Nanobody variants against AF_1724 from Archaeoglobus fulgidus

The starting design is a 119-residue nanobody that lies against a mostly helical patch of AF_1724, an uncharacterized protein, using all three CDRs and part of its framework. Every structure and binding outcome here is a computed prediction, with no assay behind it.

Target sequence: MEEKFRNCILGLAVGDALGMPVEGLSIENIRQLYGEVRDFLPSPYGDLNAGEWTDDTEQMVVLAESILETVYFDPENFAERLKRWFLETNSRRIGPSSTKAISNLMRGVHWTRAGVFSDTCGAAMRVAPIGLVYHFSLNLVERYAEISARVTHTGTAAIGGAVAVAVAIACNVLDFSDEEMLEEVLRRVEAYDNLLAEKIRYANEISDRDVEYAVEKLGNSISSLDVVPMAFYSYFAGKDFEESLIKAVNAGGDADSIAAICGAIKGAKGFAIPERWLEGLKDREFLEELATKLYELHMRIVKLT

Starting nanobody: QVQLQESGGGLVQAGGSLRLSCAASGYIDSSNAMGWYRQAPGKEREFVAAITSGGSTYYADSVKGRFTISRDNAKNTVYLQMNSLKPEDTAVYYCAAMYMEGMTHTSYWGQGTQVTVSS

The two are predicted to dock like this:
């Protein structure tokens, strides 16, 4: 169990760092520049070194630290920590909907009203700690994932995307089969956004097709309607962690979010992360310690109930 | 195009106090936050304190309880009251104004003021 927590957290960060250099590129641009991305690269903009991650991992850490403090999910605490995170970090890669929601929070807007009507994937990309800590109750995972999304996003696909990712992680920690996990995800997601549920189902159906076909059918924009289905496609299409992450990164577009989410879900299943990626990952020990703390919190909660 | 000017730095004995000021010579009423950051020689710039436009205040753990940030909107100025100073507080202190407009964000920085705390 603890290994699944570790591989989920590390897998998210690895996916983020792998996708970071090719964010915004088409499949054709990636093919021309690199052939196929298989390892960490420095940012072409000079802002990040190879193995460094972005706001995907940073916001996941913010959410993790919030629940480590409060034990249960407290949206007021999470909103305060998001403001503190922005003030303490010089992140240059903050998503547009998160930026506007945090601006609202800084102006004194309550977290119940600060969220923006948007379907961007910022809520789904950070939600892993909820799926890990509360996996003993899929209903609680769903409720906390939804509320965590609403702090910044009110779009139905953004909320449904956060639910999808958190539930998938929880199911994988519980050793559900891929079929059982998918059924549980779809049942819950269709109550939020039916198109998202349909695209996640289709992502599984086309898992034998190549990445170019998947991007054509599912999309690779920053929308949860694209990112979340593409992350599920990549999860199903790869036989191991490495193959899934290479497919996710080479999808292009919002590649860091596609790969971060795929890495989280694949790691939660217990797939081993290639050591060469862990050796190159920024702040590996910090992320391992964070995962250990989340596991210990889970064990503490289960002991009290 | 906001210009920020820090003042109030200097040499002080450990346990002493200083008050830093940050005067803006541009329009900062629409800033989302004003903050103080510091950089010691050979180290990365680190967060010290911030005040948001909504009035919330935030402090680094190393200064919490000793430093107080405040804002005077009439003077377009932000202050950092630093009490119980330690040699570890020695650094160049920078004022920053943070703007989050739509889906973008921009930070403006002052030139910095030296604070030296002798043991």
């Amino acid at each position: 169990m603890e290994e699944k927590f570790r591989n989920c957290i590390l897998g998210l960060a690895v996916g983020d760092a792998l996708g970071m250099p090719v964010e915004g590129l088409s499949i054709e641009n990636i093919r021309q520049l690199y052939g196929e991305v298989r390892d960490f690269l420095p940012s072409p903009y000079g802002d990040l070194n190879a193995g460094e991650w972005t706001d995907d991992t940073e916001q996941m850490v913010v959410l993790a630290e919030s629940i480590l403090e409060t034990v249960y999910f407290d949206p007021e605490n999470f909103a305060e920590r998001l403001k503190r995170w922005f003030l303490e970090t010089n992140s240059r890669r903050i998503g547009p909907s998160s930026t506007k929601a945090i601006s609202n929070l800084m102006r004194g807007v309550h977290w119940t009203r600060a969220g923006v009507f948007s379907d961007t994937c910022g809520a789904a990309m950070r939600v892993a700690p909820i799926g890990l800590v509360y996996h003993f109750s899929l209903n609680l995972v769903e409720r906390y994932a939804e509320i965590s999304a609403r702090v910044t996003h009110t779009g139905t696909a953004a909320i449904g995307g956060a639910v999808a990712v958190a539930v998938a992680i929880a199911c994988n920690v519980l050793d559900f089969s891929d079929e059982e996990m998918l059924e549980e995800v779809l049942r819950r997601v269709e109550a939020y956004d039916n198109l998202l549920a349909e695209k996640i189902r289709y992502a599984n159906e086309i898992s034998d097709r190549d990445v170019e076909y998947a991007v054509e059918k599912l999309g690779n924009s920053i929308s949860s309607l694209d990112v979340v289905p593409m992350a599920f496609y990549s999860y199903f299409a790869g036989k191991d962690f490495e193959e899934s992450l290479i497919k996710a990164v080479n999808a292009g577009g919002d590649a860091d979010s596609i790969a971060a989410i795929c890495g989280a879900i694949k790691g939660a299943k217990g797939f081993a992360i290639p050591e060469r990626w862990l050796e190159g990952l920024k702040d590996r020990e910090f992320l391992e310690e964070l995962a250990t703390k989340l596991y210990e919190l889970h064990m503490r909660i289960v002991k009290l109930t | 195009q906001v210009q920020l000017q820090e003042s109030g730095g200097g040499l002080v004995q450990a346990g002493g106090s200083l008050r830093l000021s940050c005067a803006a010579s541009g329009y900062i009423d629409s800033s989302n936050a004003m903050g103080w950051y510091r950089q010691a020689p050979g180290k990365e710039r680190e967060f010290v304190a911030a005040i948001t436009s909504g009035g919330s205040t935030y402090y680094a753990d190393s200064v919490k309880g000793r430093f107080t940030i405040s804002r005077d909107n009439a003077k377009n100025t932000v202050y950092l009251q630093m009490n119980s100073l330690k040699p570890e507080d020695t650094a160049v202190y920078y004022c920053a104004a943070m703007y989050m407009e739509g889906m973008t964000h921009t930070s403006y920085w002052g030139q910095g003021t030296q604070v030296t705390v002798s043991s």

Numbering is sequential along each chain and follows no antibody scheme. The binder's F47, A50, Y58 and M98 surround target L87, whose backbone hydrogen bonds to binder Y37. Binder residues T52 to G54 hydrogen bond to the backbone of target M106, while binder Y58, Y59 and D61 engage target R84. CDR1 meets target S103, and CDR3 covers target F86, P96 and T99. Each variant is compared with the parent sequence, meaning the best design up to that point.

A50S/M103R is predicted to bind far more weakly. In the parent, binder A50 rests against target L87 and binder M103 against target P96, but the variant cannot be placed reliably. Both mutations put polar groups at nonpolar contacts, so either could be responsible. The starting design remains the parent.

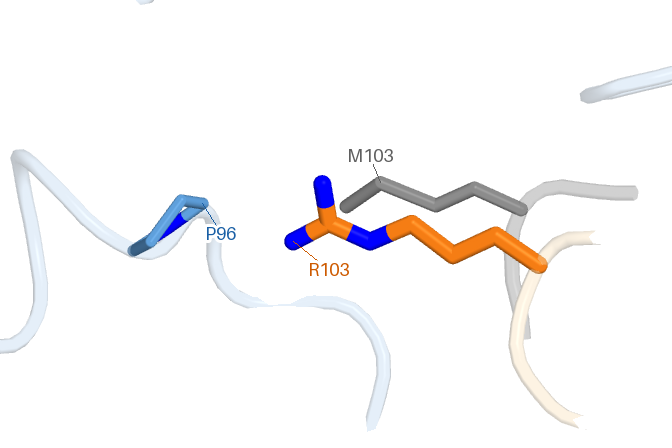
M103R near target P96, with the old binder laid onto the new pose, the old side chain in gray, the new one in orange and the target in blue. In every panel, a dashed line is a polar contact in that particular model; the text goes by what most predictions agree on, which may be fewer bonds.

With N32Y/H105Y, predicted binding is greatly reduced. Binder N32 originally hydrogen bonds to the side chain and backbone of target S103 and touches target M106, while binder H105 leans on target F86. No dependable pose emerges with the tyrosines. Added bulk may be the trouble, though this pair alone cannot say where.

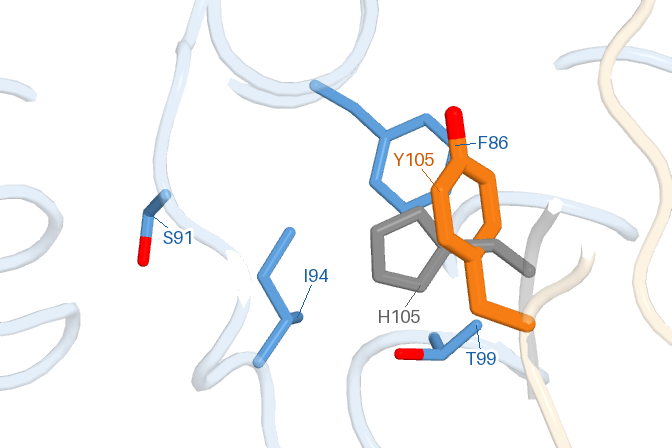
H105Y with target F86, S91, I94 and T99.

N32E/G54Q probably binds more weakly in the prediction and is not kept. Binder E32 still hydrogen bonds to target S103, but no longer to its backbone. Binder Q54 reaches target R107 and G108, giving up the glycine's backbone bond to target M106, and binder T52 loses its hold on that methionine too. Loosening CDR2 may cost more than the new contacts return.

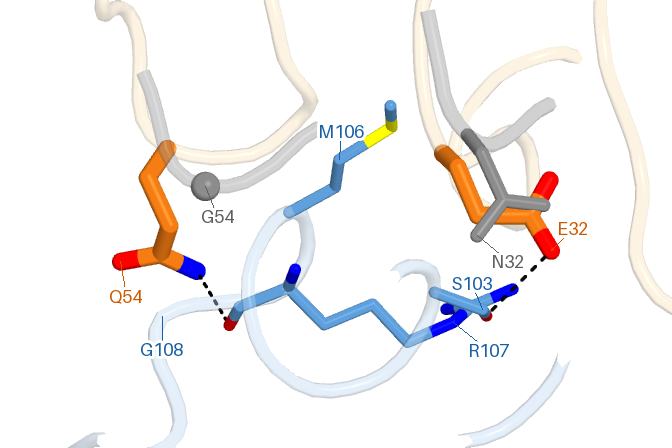
N32E/G54Q with target S103, M106, R107 and G108.

M100T/H105Y is predicted to bind more tightly and becomes the parent sequence. Binder M100 spreads across target F86, T99, I102, S103 and M106. The smaller threonine instead hydrogen bonds to target S103 and, through its own backbone, to target R107. Binder Y105 keeps the contact with target F86 and adds target T99. The two may be complementary, with the ring covering some of the surface the methionine vacates.

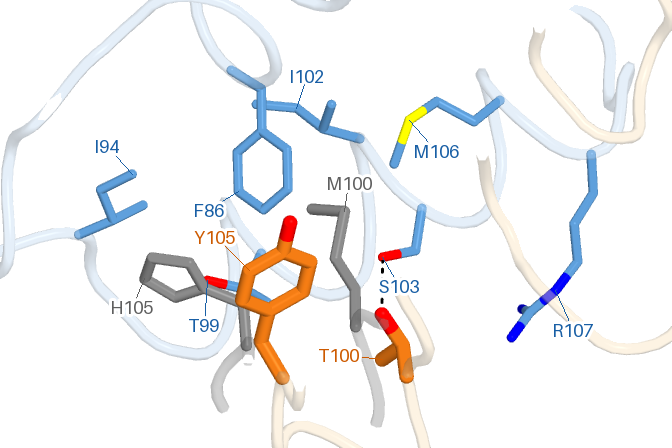
M100T/H105Y among target residues including F86, T99, S103 and R107.

For N32H, predicted binding is sharply reduced. In the current parent, binder N32 hydrogen bonds to target S103 and R107, whereas histidine leaves no trustworthy complex to inspect. Together with the earlier tyrosine variant, whose other mutation is now part of the parent, this suggests that rings fit poorly at binder position 32.

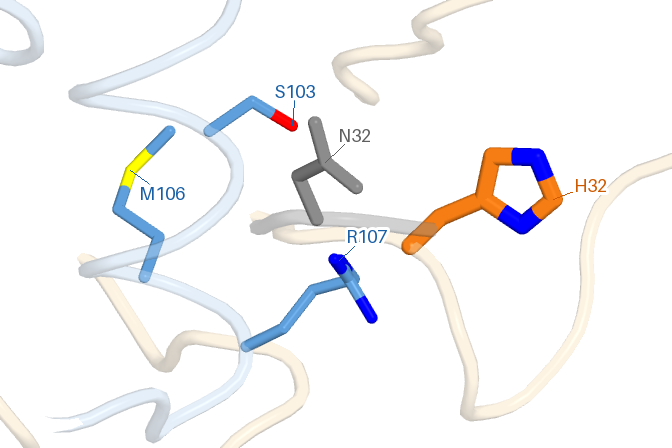
N32H beside target S103, M106 and R107.

T100E leaves predicted binding essentially unchanged. The glutamate trades threonine's hydrogen bonds for salt bridges to target K100 and R107. Elsewhere, binder N32 loses its bond to target S103 and binder E44 gains one to target N90. An acid suits these basic neighbours, but the gains and losses seem to cancel, and threonine stays.

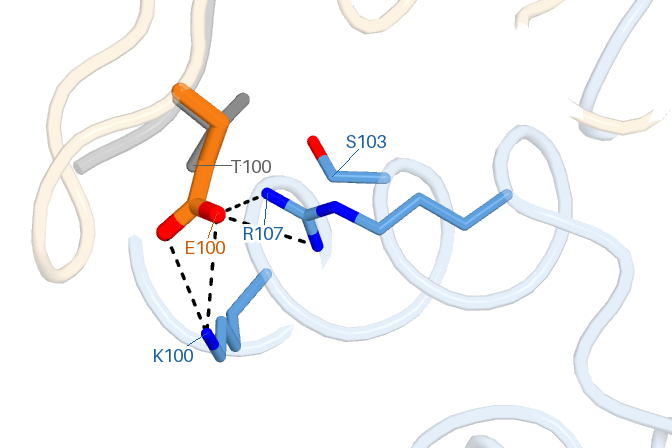
T100E with target K100, S103 and R107.

The S56N variant is predicted to bind much more weakly. Binder S56 only grazes target K83, yet with asparagine there the nanobody has no convincing placement. So faint an original contact does not explain so large a loss.

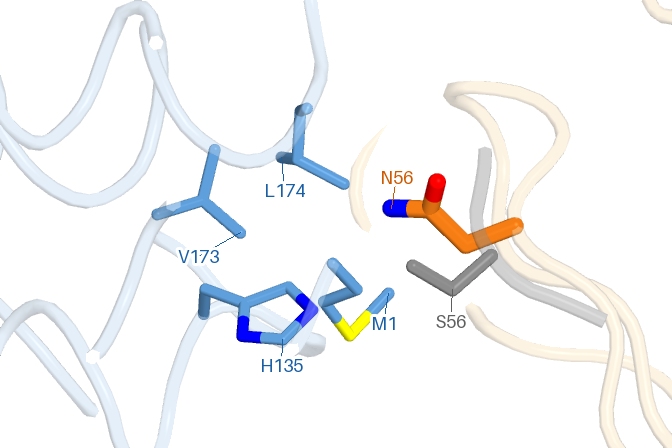
S56N with the old binder laid onto the new pose, showing target M1, H135, V173 and L174.

T100G reduces predicted binding severely. Glycine removes the side chain that sits against target S103 and hydrogen bonds to it, and the pose becomes uncertain. Methionine, threonine and glutamate all touch that serine, so the position seems to need a side chain. Glycine may also make CDR3 too flexible.

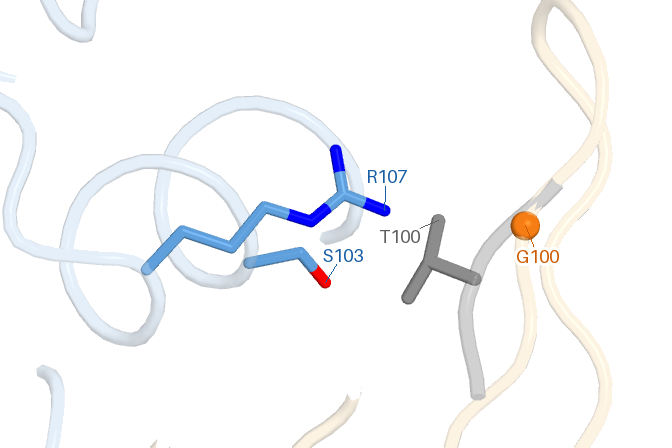
T100G next to target S103 and R107.

With S56D, predicted binding is improved, and the mutation is carried forward. Where serine hardly reaches target K83, aspartate makes a salt bridge, and binder Y58 gains packing against target E80. That glutamate also lies close to the new negative charge, but the attraction apparently outweighs the repulsion. Since the similarly sized asparagine fares so differently, charge is the likely reason.

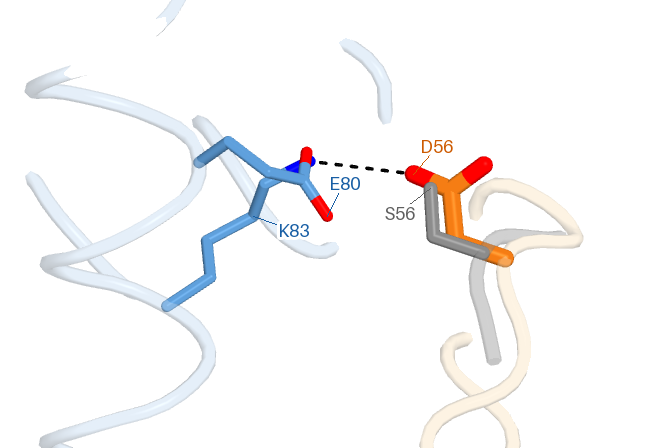
S56D with target E80 and K83.

M98I/M103H is predicted to bind more weakly, so both methionines stay. Binder M98 lies against target L87, whereas isoleucine only brushes target F86 and L87. Binder H103 preserves the contact with target P96, but packing is lost between binder Y58 and target E80, and between binder Y105 and target T99. The shorter, branched isoleucine is a plausible cause, although the histidine cannot be cleared.

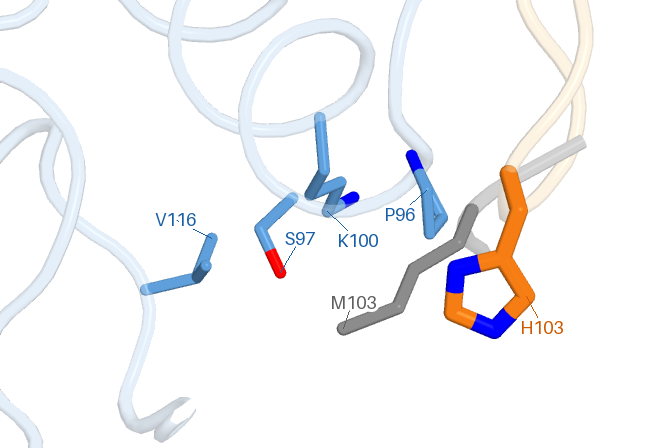
M103H with target P96, S97, K100 and V116.

N32I/S107E is predicted to bind far more tightly, and both mutations join the parent sequence. Binder I32 exchanges asparagine's hydrogen bonds for packing against target S103, M106 and R107, and binder T100 gains a hydrogen bond to that arginine. Binder S107 has no steady partner, while its replacement forms a salt bridge with target R92. A compact nonpolar contact and an extra ion pair could each help, and this variant does not separate them.

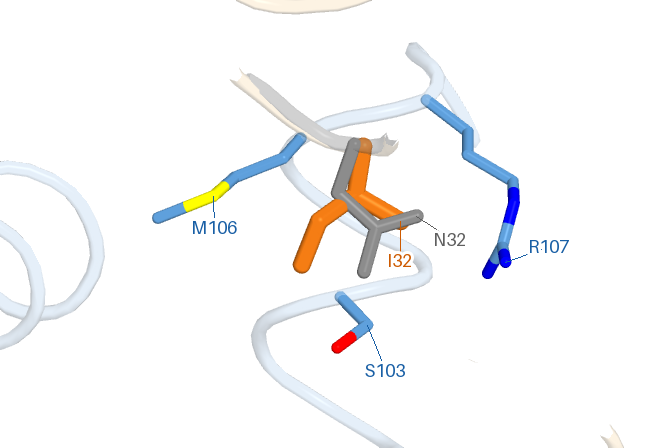
N32I against target S103, M106 and R107.

Predicted binding is reduced by Y59W. Binder Y59 hydrogen bonds to target R84 through its backbone. Tryptophan loses that bond and merely skims target E88, and the salt bridge from binder D61 to target R84 disappears as well. The larger ring may shift this stretch of backbone away from the arginine, so the damage extends beyond the mutated residue.

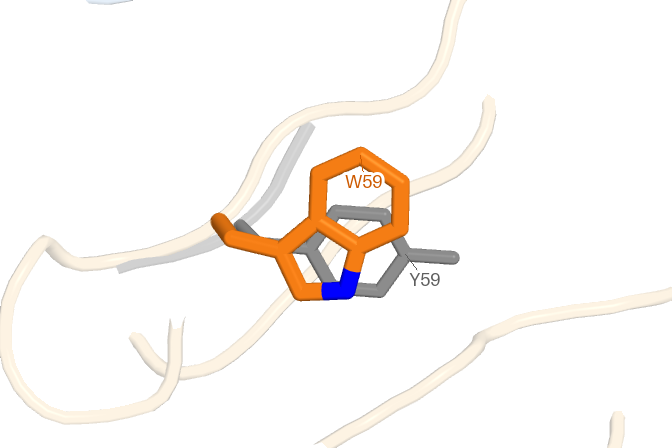
Y59W, with no target residue near enough to draw.

S30E makes no real difference to predicted binding and is left behind. Neither serine nor glutamate holds a steady contact with the target. Binder E107 loses its salt bridge to target R92, and binder R45 comes near that like charge, but neither shift registers in the outcome.

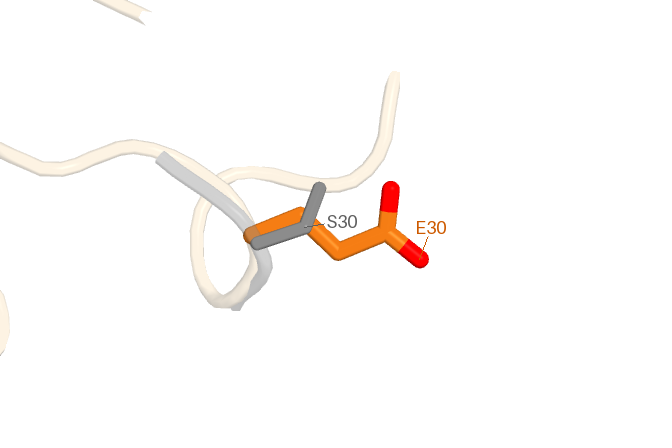
S30E, with no target residue within drawing distance.

S30D is predicted to bind slightly more tightly and enters the parent sequence. Unlike serine, the aspartate just reaches target R107. A weak electrostatic attraction is plausible, perhaps with the shorter acid holding its charge in a better place than glutamate does, but the contact is marginal.

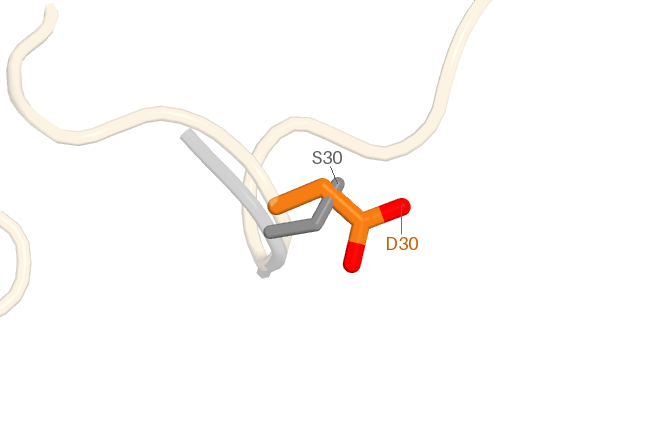
S30D, shown without target residues because none is close enough to draw.

For G54S/Y59D, predicted binding is about the same, and the parent stands. Binder S54 retains the backbone bond to target M106, adds another hydrogen bond to that backbone and touches target R107. Binder D59 keeps the backbone bond to target R84, suggesting that this interaction does not need a ring. The added contacts bring no net gain, though the two mutations could be offsetting each other.

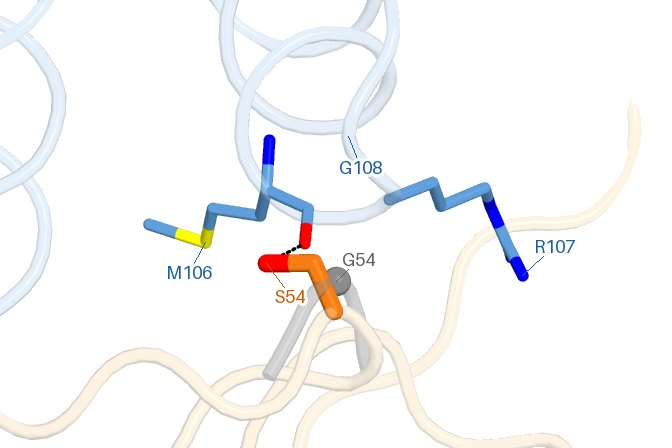
G54S with target M106, R107 and G108.

The best design overall carries S30D/N32I/S56D/M100T/H105Y/S107E. It is predicted to bind far more tightly than the starting nanobody, with a confidently modelled interface.

Final sequence: QVQLQESGGGLVQAGGSLRLSCAASGYIDDSIAMGWYRQAPGKEREFVAAITSGGDTYYADSVKGRFTISRDNAKNTVYLQMNSLKPEDTAVYYCAAMYTEGMTYTEYWGQGTQVTVSS

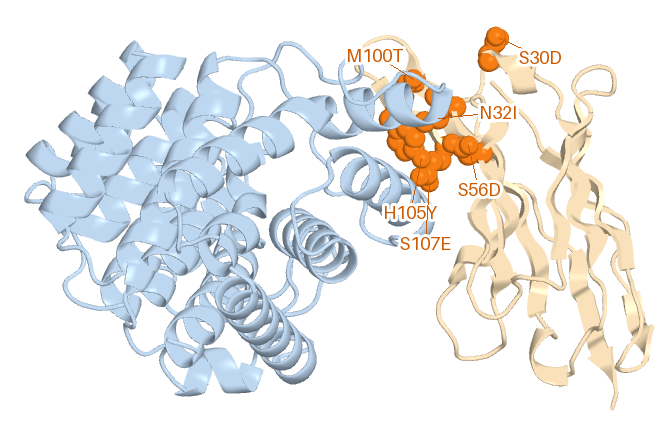
The whole final complex, with the target in pale blue, the binder in pale orange and the side chains that differ from the start as orange spheres.

Against this target, the predictions favor nonpolar packing around target F86 and L87, supplied by binder F47, A50, Y58, M98 and Y105, with binder M103 covering target P96. They also favor intact backbone hydrogen bonding, from binder Y37 to target L87, from binder T52 and G54 to target M106, and from binder position 59 to target R84. Near target S103 and R107, the preferred design has a compact aliphatic residue at binder position 32 and threonine at binder position 100, where glutamate does about as well. Acids suit the target's basic residues: binder D56, D61 and E107 pair with target K83, R84 and R92 respectively, and binder D30 adds a little near target R107.

In the binder, the predictions argue against rings at position 32, glycine at 100, asparagine at 56 and tryptophan at 59. A50S/M103R and M98I/M103H are disfavored as pairs, as is N32E/G54Q with less certainty. A new salt bridge is not enough by itself, and seems to improve predicted binding most reliably when the surrounding packing and hydrogen bonds are preserved or well replaced.